# An antibody Fv against the helical face of BolA-like protein 2

The binder covered a largely helical surface of BolA-like protein 2. One side came from a helix near the N-terminus and its flanking loops, the other mainly from helical segments later in the chain. Charged and polar side chains dominated the patch, with a tyrosine, a cysteine and a few leucines among them.

Target sequence: MELSADYLREKLRQDLEAEHVEVEDTTLNRCATSFRVLVVSAKFEGKPLLQRHRLVNECLAEELPHIHAFEQKTLTPEQWTRQRRE

Starting Fv: VH: QVQLVQSGAEVKKPGSSVKVSCKASGGNFSRSLTIWVRQAPGQGLEWMGRIRPVLDTLNYAQKFQGRVTITADKSTTTAYMELSSLRSEDTAVYYCARRGTEPGLLAIADWGQGTLVTVSS VL: DIQMTQSPSTLSASVGDRVTITCRASQSISDFLAWYQQKPGKAPKLLIYKTSTLQSGVPSRFSGSGSGTEFTLTISSLQPDDFATYYCQQTLSYPWTFGQGTKLEIK

Predicted complex (target, then binder):
Amino acid sequence: MELSADYLREKLRQDLEAEHVEVEDTTLNRCATSFRVLVVSAKFEGKPLLQRHRLVNECLAEELPHIHAFEQKTLTPEQWTRQRRE
Amino acid sequence: QVQLVQSGAEVKKPGSSVKVSCKASGGNFSRSLTIWVRQAPGQGLEWMGRIRPVLDTLNYAQKFQGRVTITADKSTTTAYMELSSLRSEDTAVYYCARRGTEPGLLAIADWGQGTLVTVSS
Amino acid sequence: DIQMTQSPSTLSASVGDRVTITCRASQSISDFLAWYQQKPGKAPKLLIYKTSTLQSGVPSRFSGSGSGTEFTLTISSLQPDDFATYYCQQTLSYPWTFGQGTKLEIK
């Protein structure tokens, strides 16, 4: 079984109704599968960081047991717009 | 392992509403993506909408927006689809279904047995 | 919405034949394409997802190919159990639209 960045990006985009998703494969030297994700969704509005990360984890509940290292950044649309201007 | 059991066939008059239930066993209901699809007699498959309870996300095809309501009850592991303002064109078999749980699978892997709804005028 | 168009609408074939069904998308769907088989009175059954990945338990005579906007389902040697209606579906974006179906009939 092999997970791809493209698959993760589309699943996150569809399930979280995200307006922007970036997925980077951070697997080193064919070691255990690792990913870094950025998810921008209005579903994060009004939620503390832990709760936003929980939503991503629930979205990928089937995949996470097969991912060695998983890093995530969860932004509201407003936060993403502000970050891009900096 | 995943089994989806739907409520029985119904005969309805135009203008009324129907609510089809879909009882799930196996898998994790709250985390599952439940999808509703219908099929008119002799016709193709038509995607209606979906719900994923744990994410509080819901999506309806534009054709059904305003007439369809999809809900889920975690305590009974049952999803519901309600279609209002019924017309004869709504006569169809209504399926509940689940996106597959295998990593990498973006497709419908499990289907209920279908519920025939007949709208006679 | 992404429109999915199948061809042919009906296909007559004999046991042992190689058959090909085509599915076209109104815009690129990358490889997010699934195929289903449906027999009368039954729910659809998943055959292939992500263009070419066979679902568990599906015979190897079924195969899928394509990318972008054009996809094919091929049955290499038709068996009696394969006479059914086949649907493609894009799974890139909601609504996950289906093709109109291809009925595969015994010749």

All structures and mutational effects described here came from computation, not from laboratory measurement. Binder residues are marked HC (heavy chain) or LC (light chain) and numbered sequentially along each chain, without an antibody numbering scheme. Each mutant was built on the running best and compared with it.

## The margins of CDR-H3 and CDR-H2

HC L105V left the modelled interface about as it was. Leucine at this CDR-H3 position only grazed the target's Tyr7, and the shorter valine did the same. One aliphatic side chain appeared to serve as well as the other, and the starting design remained the running best.

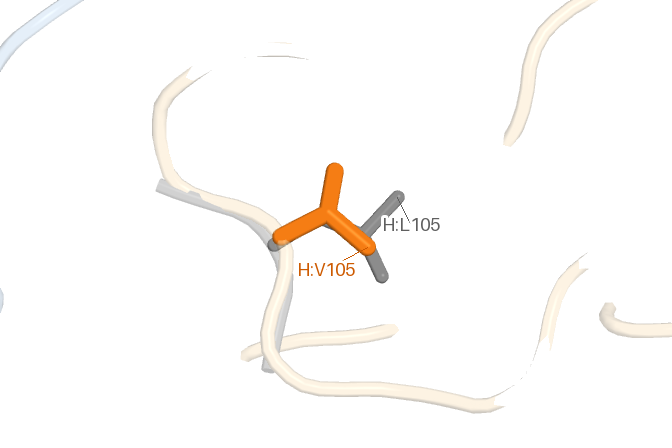
HC L105V is shown with the old side chain in gray and the new in orange; target residues, blue in the close-ups, are too distant to appear here. Dashes in these pictures mark polar contacts in a single prediction; the text counts only contacts that most of the models share.

HC T101K, in the same loop, was computed to be neutral and was not kept. Threonine lay at the edge of contact with the target's Glu62. Lysine could in principle have paired with that carboxylate, but its contact stayed just as marginal. Elsewhere, the backbone of HC Leu58 gained a hydrogen bond to the target's Glu17, without evident benefit.

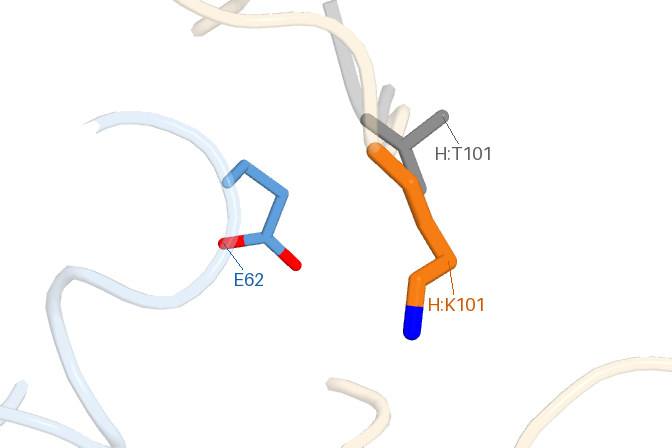
HC T101K is shown beside the target's Glu62.

HC L58V, in CDR-H2, was expected neither to help nor to hurt. Both leucine and valine merely brushed the target's Glu17, so shortening the side chain gave up little. Leucine stayed.

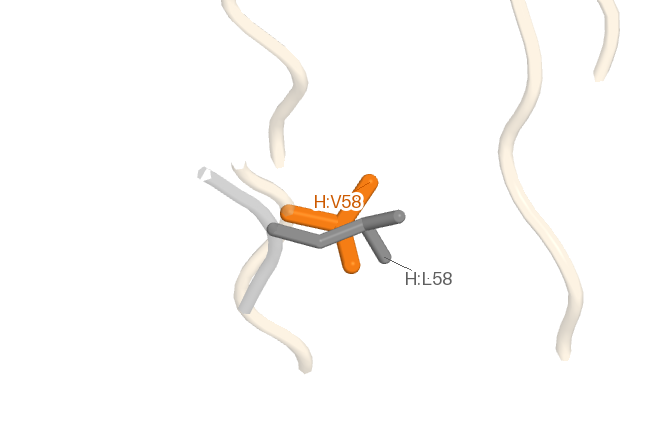
HC L58V is shown with no target residue near enough to draw.

## CDR-L3 and CDR-H3 along the N-terminal helix

LC L92A made no appreciable difference to predicted binding and was set aside. This CDR-L3 leucine rested against the target's Glu10 while its backbone hydrogen-bonded to Arg13 and Gln14. Alanine lost the Glu10 contact but preserved the hydrogen bonds. A position that works through its main chain can often tolerate a smaller side chain, as seemed to happen here.

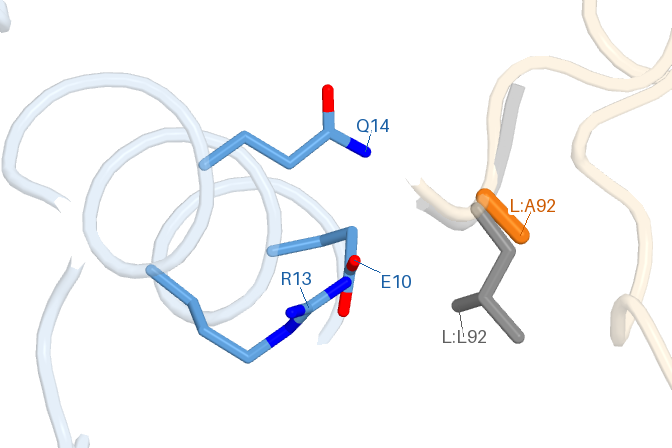
LC L92A is shown with the target's Glu10, Arg13 and Gln14.

With HC L106M, the modelled interface improved, and the mutant became the running best. Leucine in CDR-H3 had lain against the target's Tyr7; methionine maintained that contact and also reached Lys11. Its longer, unbranched side chain probably fitted better between an aromatic ring and the aliphatic stem of a lysine. The hydrogen bond from the HC Leu58 backbone to the target's Glu17 appeared again, but since it had also accompanied the neutral HC T101K, the added packing was the likelier explanation.

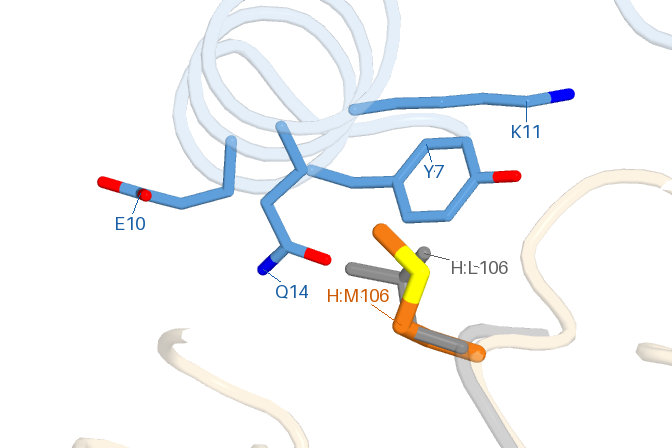
HC L106M is shown among the target's Tyr7, Glu10, Lys11 and Gln14.

LC S93N was predicted to leave binding essentially unchanged and was not carried forward. Serine in CDR-L3 had only skimmed the target's Gln14, whereas asparagine formed a hydrogen bond with Arg13. Polar groups must give up bonds to water in order to pair with each other, which may be why the new bond brought no net gain.

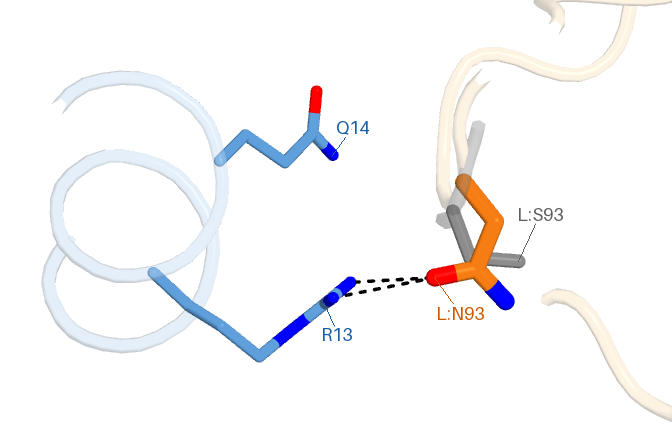
LC S93N is shown next to the target's Arg13 and Gln14.

HC G104F was computed to be unfavorable, so glycine was retained. The glycine backbone in CDR-H3 had hydrogen-bonded to the target's Tyr7. Phenylalanine set its ring against Ser4 and Tyr7, but the hydrogen bond disappeared. Glycine permits close approaches and backbone angles that are difficult for other residues, and the loop may have depended on that freedom.

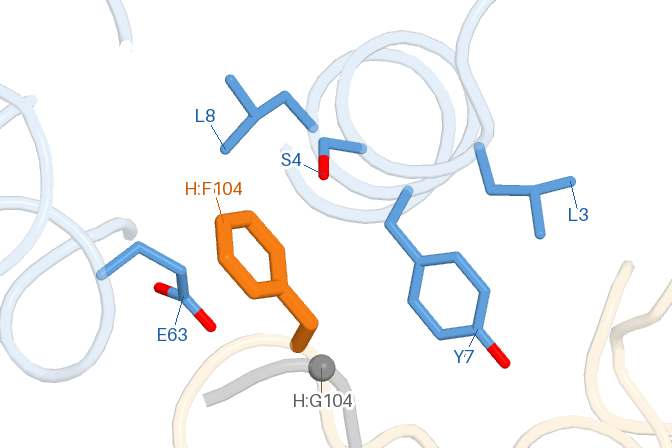
HC G104F is shown with the target's Leu3, Ser4, Tyr7, Leu8 and Glu63.

The modelled interface held roughly steady with LC W96S. Tryptophan in CDR-L3 had both leaned on the target's Gln14 and hydrogen-bonded to it, while serine made no lasting contact. The contacts did not explain why this loss was tolerated, although Gln14 had other partners in LC Thr91, Leu92 and Tyr94. The running best kept its tryptophan.

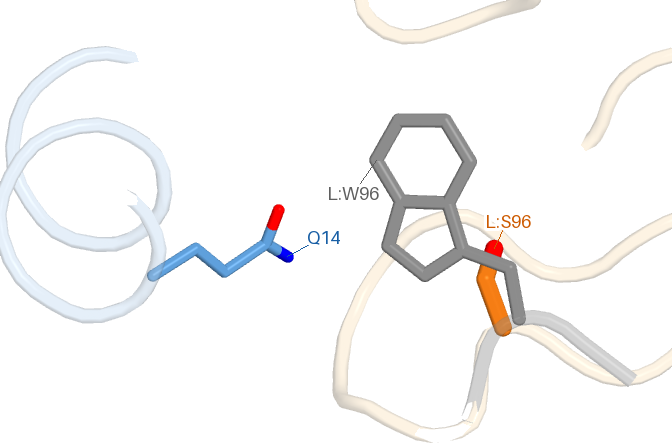
LC W96S is shown beside the target's Gln14.

## CDR-H1, CDR-L1 and the tip of CDR-H3

HC L33F was predicted to diminish binding and was discarded. Leucine in CDR-H1 had no persistent contact with the target, and phenylalanine reached Asp15. At the same time, HC Arg52 lost its packing against Asp15 and its proximity to Lys11, and HC Leu55 lost contact with the target's Cys59. The ring probably crowded CDR-H2, disturbing established contacts in order to put a nonpolar group beside a carboxylate.

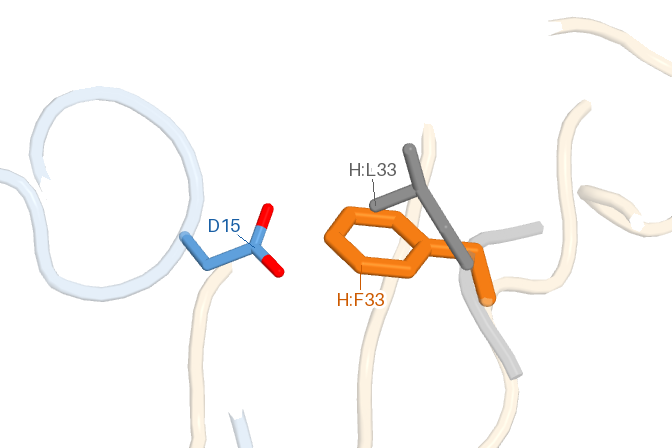
HC L33F is shown with the target's Asp15.

The modelled interface deteriorated with LC F32S, and phenylalanine stayed. In the running best, this CDR-L1 ring lay against the target's Tyr7 and Glu10, which are about a helical turn apart. Serine held neither, suggesting that a broad side chain was needed to cover this stretch. The backbone hydrogen bond from HC Leu58 to the target's Glu17 was also lost.

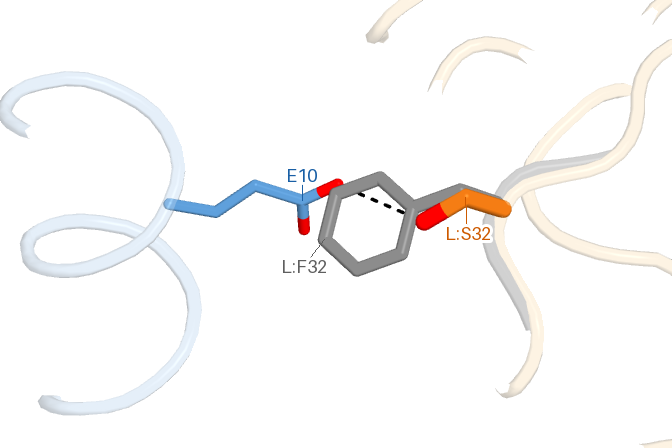
LC F32S is shown near the target's Glu10, with the old binder superimposed on the new pose.

HC L105N was predicted to boost binding greatly and joined HC L106M in the running best. Asparagine, like leucine before it, made only glancing contact with the target's Tyr7, so the contacts did not account for the gain. Because valine had been neutral here in the starting design, shortening alone seemed an unlikely cause. A polar amide might have suited the solvent better, or asparagine's aptitude for turns might have favored a useful loop shape between HC Gly104 and Met106.

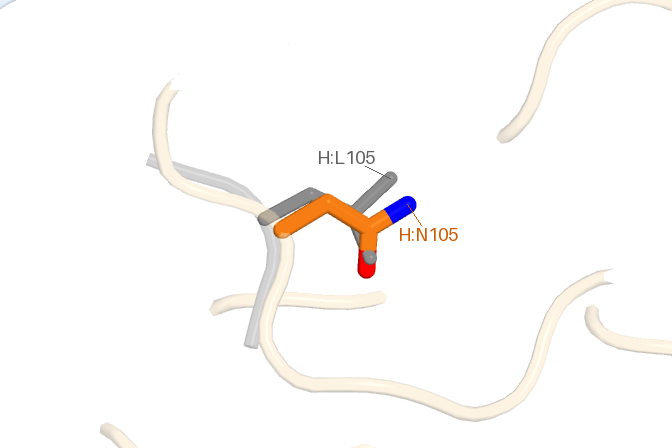
HC L105N is shown with no target residue within drawing range.

## Around Asp15, Glu17 and Glu58 of the target

LC Y94R was expected to hurt and was not adopted. Tyrosine in CDR-L3 had rested against the target's Gln14, whereas arginine only grazed Glu17 and formed no salt bridge. New hydrogen bonds appeared from HC Asn59 to the target's Glu17, and from the backbones of HC Leu55 and Gly104 to the target's Lys43 and Glu63, respectively. Meanwhile, HC Arg52 no longer sat near Lys11 and lost both its packing and its hydrogen bond with Cys59. Such scattered changes suggested a shift in how the Fv was seated, with the new bonds failing to repay the losses.

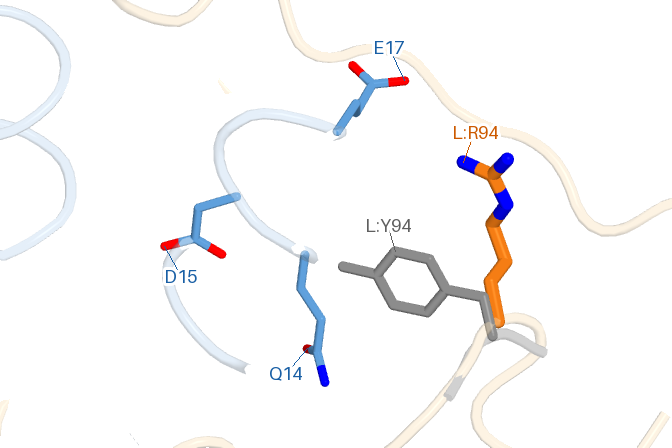
LC Y94R is shown with the target's Gln14, Asp15 and Glu17.

HC R52N, in CDR-H2, was computed to be unfavorable and was dropped. Arginine had formed salt bridges with the target's Asp15 and Glu62, hydrogen-bonded to the backbones of Glu58 and Cys59, and pressed against Asp15 and Cys59. The short, neutral asparagine sustained none of this, and HC Pro103 also lost contact with the target's His66. Removing a positive charge near the target's Lys11 may have eased some repulsion, but apparently too little to compensate.

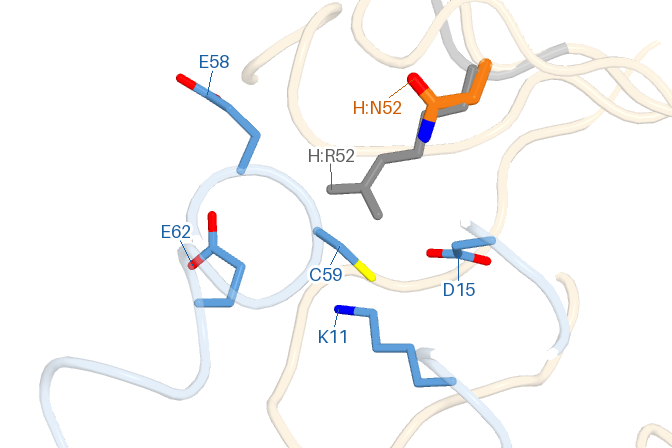
HC R52N is shown among the target's Lys11, Asp15, Glu58, Cys59 and Glu62.

The charge reversal HC R31E had little effect on predicted binding, and arginine was retained. In CDR-H1, it had formed a salt bridge with the target's Glu58 and touched Ala61; glutamate kept only a faint contact with Ala61. That salt bridge seemed to contribute little, as is common for ion pairs screened by water.

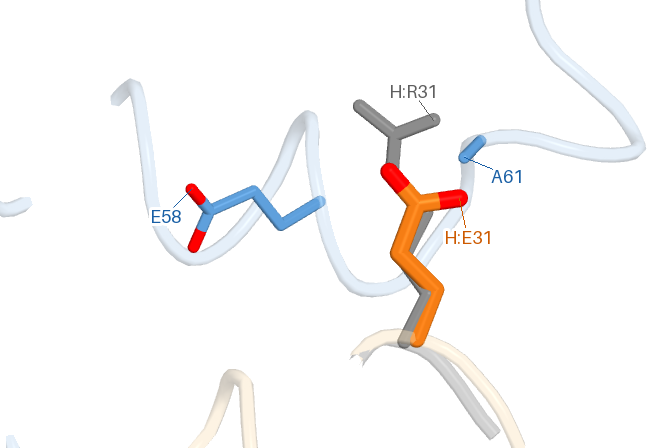
HC R31E is shown beside the target's Glu58 and Ala61.

HC R52K was expected to help, and it entered the running best. Lysine preserved the salt bridge and packing with the target's Asp15, along with the hydrogen bond to the Cys59 backbone, and it still lay near Lys11. It gave up the Glu62 salt bridge, the bond to the Glu58 backbone and the packing against Cys59. Taken with the asparagine mutant, this suggested that a long, positive side chain reaching Asp15 and the Cys59 backbone was what mattered. The contacts did not show why lysine surpassed arginine, though its smaller charged group may have fitted more easily.

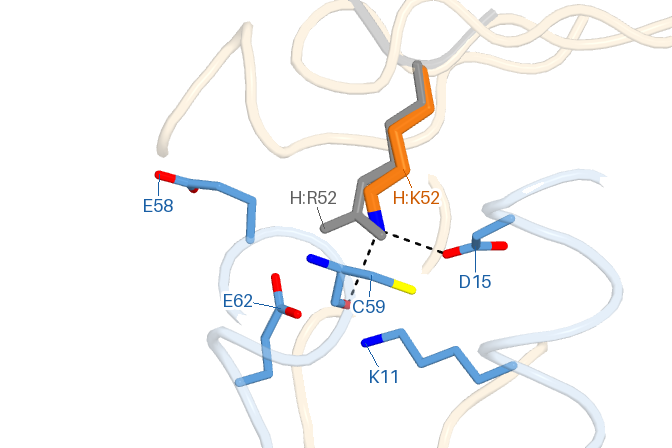
HC R52K is shown with the target's Lys11, Asp15, Glu58, Cys59 and Glu62.

## CDR-L2 and the base of CDR-H3

LC T53A was computed to be neither favorable nor unfavorable and was not kept. Threonine in CDR-L2 had no stable contact, and alanine came only fleetingly near the target's Met1. The position appeared too peripheral for this small change to matter.

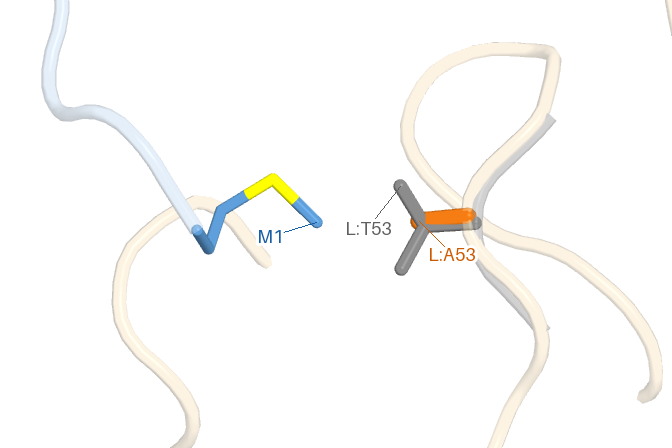
LC T53A is shown near the target's Met1.

With HC I108F, the modelled interface deteriorated, leaving the running best unchanged. Neither side chain made a lasting contact with the target, and LC Trp96 even regained packing against the target's Gln14, so the contacts offered no explanation. A bulkier residue at the base of CDR-H3 might have disturbed the support for the loop.

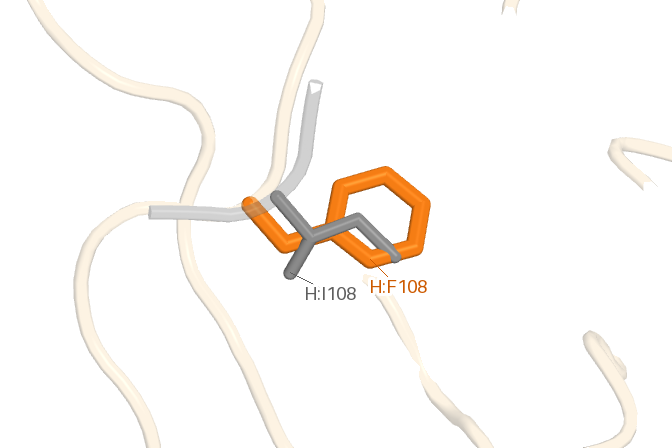
HC I108F is shown with no target residue close enough to include.

## The interface as a whole

The best design overall was HC R52K/L105N/L106M with an unchanged light chain. It was predicted to bind far better than the starting Fv, and its interface was modelled with confidence.

Final Fv: VH: QVQLVQSGAEVKKPGSSVKVSCKASGGNFSRSLTIWVRQAPGQGLEWMGRIKPVLDTLNYAQKFQGRVTITADKSTTTAYMELSSLRSEDTAVYYCARRGTEPGNMAIADWGQGTLVTVSS VL: DIQMTQSPSTLSASVGDRVTITCRASQSISDFLAWYQQKPGKAPKLLIYKTSTLQSGVPSRFSGSGSGTEFTLTISSLQPDDFATYYCQQTLSYPWTFGQGTKLEIK

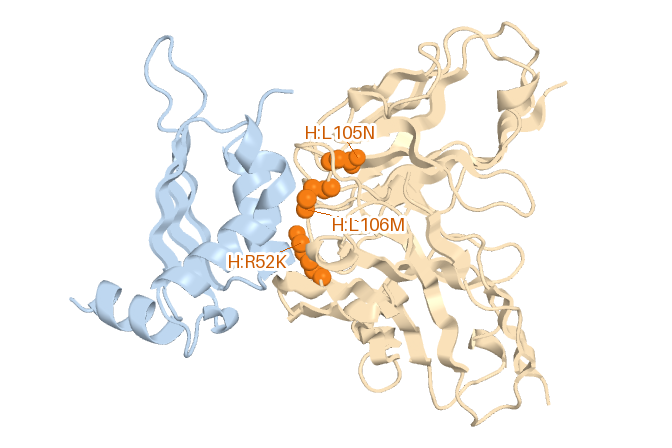
The whole final complex is shown with the target in pale blue, the binder in pale orange and the side chains of HC R52K/L105N/L106M as orange spheres.

Around the target's Asp15, the predictions favored long, positive side chains. HC Lys52 and Arg99 both formed salt bridges there, with lysine preferred to arginine at HC 52. Nearby, HC Leu55 covered the target's Leu16, Leu55 and Cys59, while HC Arg50 and Thr57 hydrogen-bonded to the target's backbone. Of these binder positions, only HC 52 was mutated, so the roles of the others rested on modelled contacts alone.

Along the target's Tyr7, Glu10 and Lys11, the predictions favored an aromatic ring at LC 32, a flexible methionine at HC 106 and glycine at HC 104. Asparagine at HC 105 gave the largest predicted gain despite hardly meeting the target. CDR-L3 held the target's Arg13 and Gln14 partly through its backbone, with tyrosine preferred to arginine at LC 94.

The changes to avoid, by the same predictions, were aromatic bulk at HC 33, 104 or 108, a short neutral residue at HC 52, and replacement of the rings at LC 32 and LC 94 by serine and arginine, respectively. Extra polar contacts were no guarantee of improvement. The computed preference was for a positive charge well placed at Asp15 and close packing around Tyr7, delivered by uncrowded loops.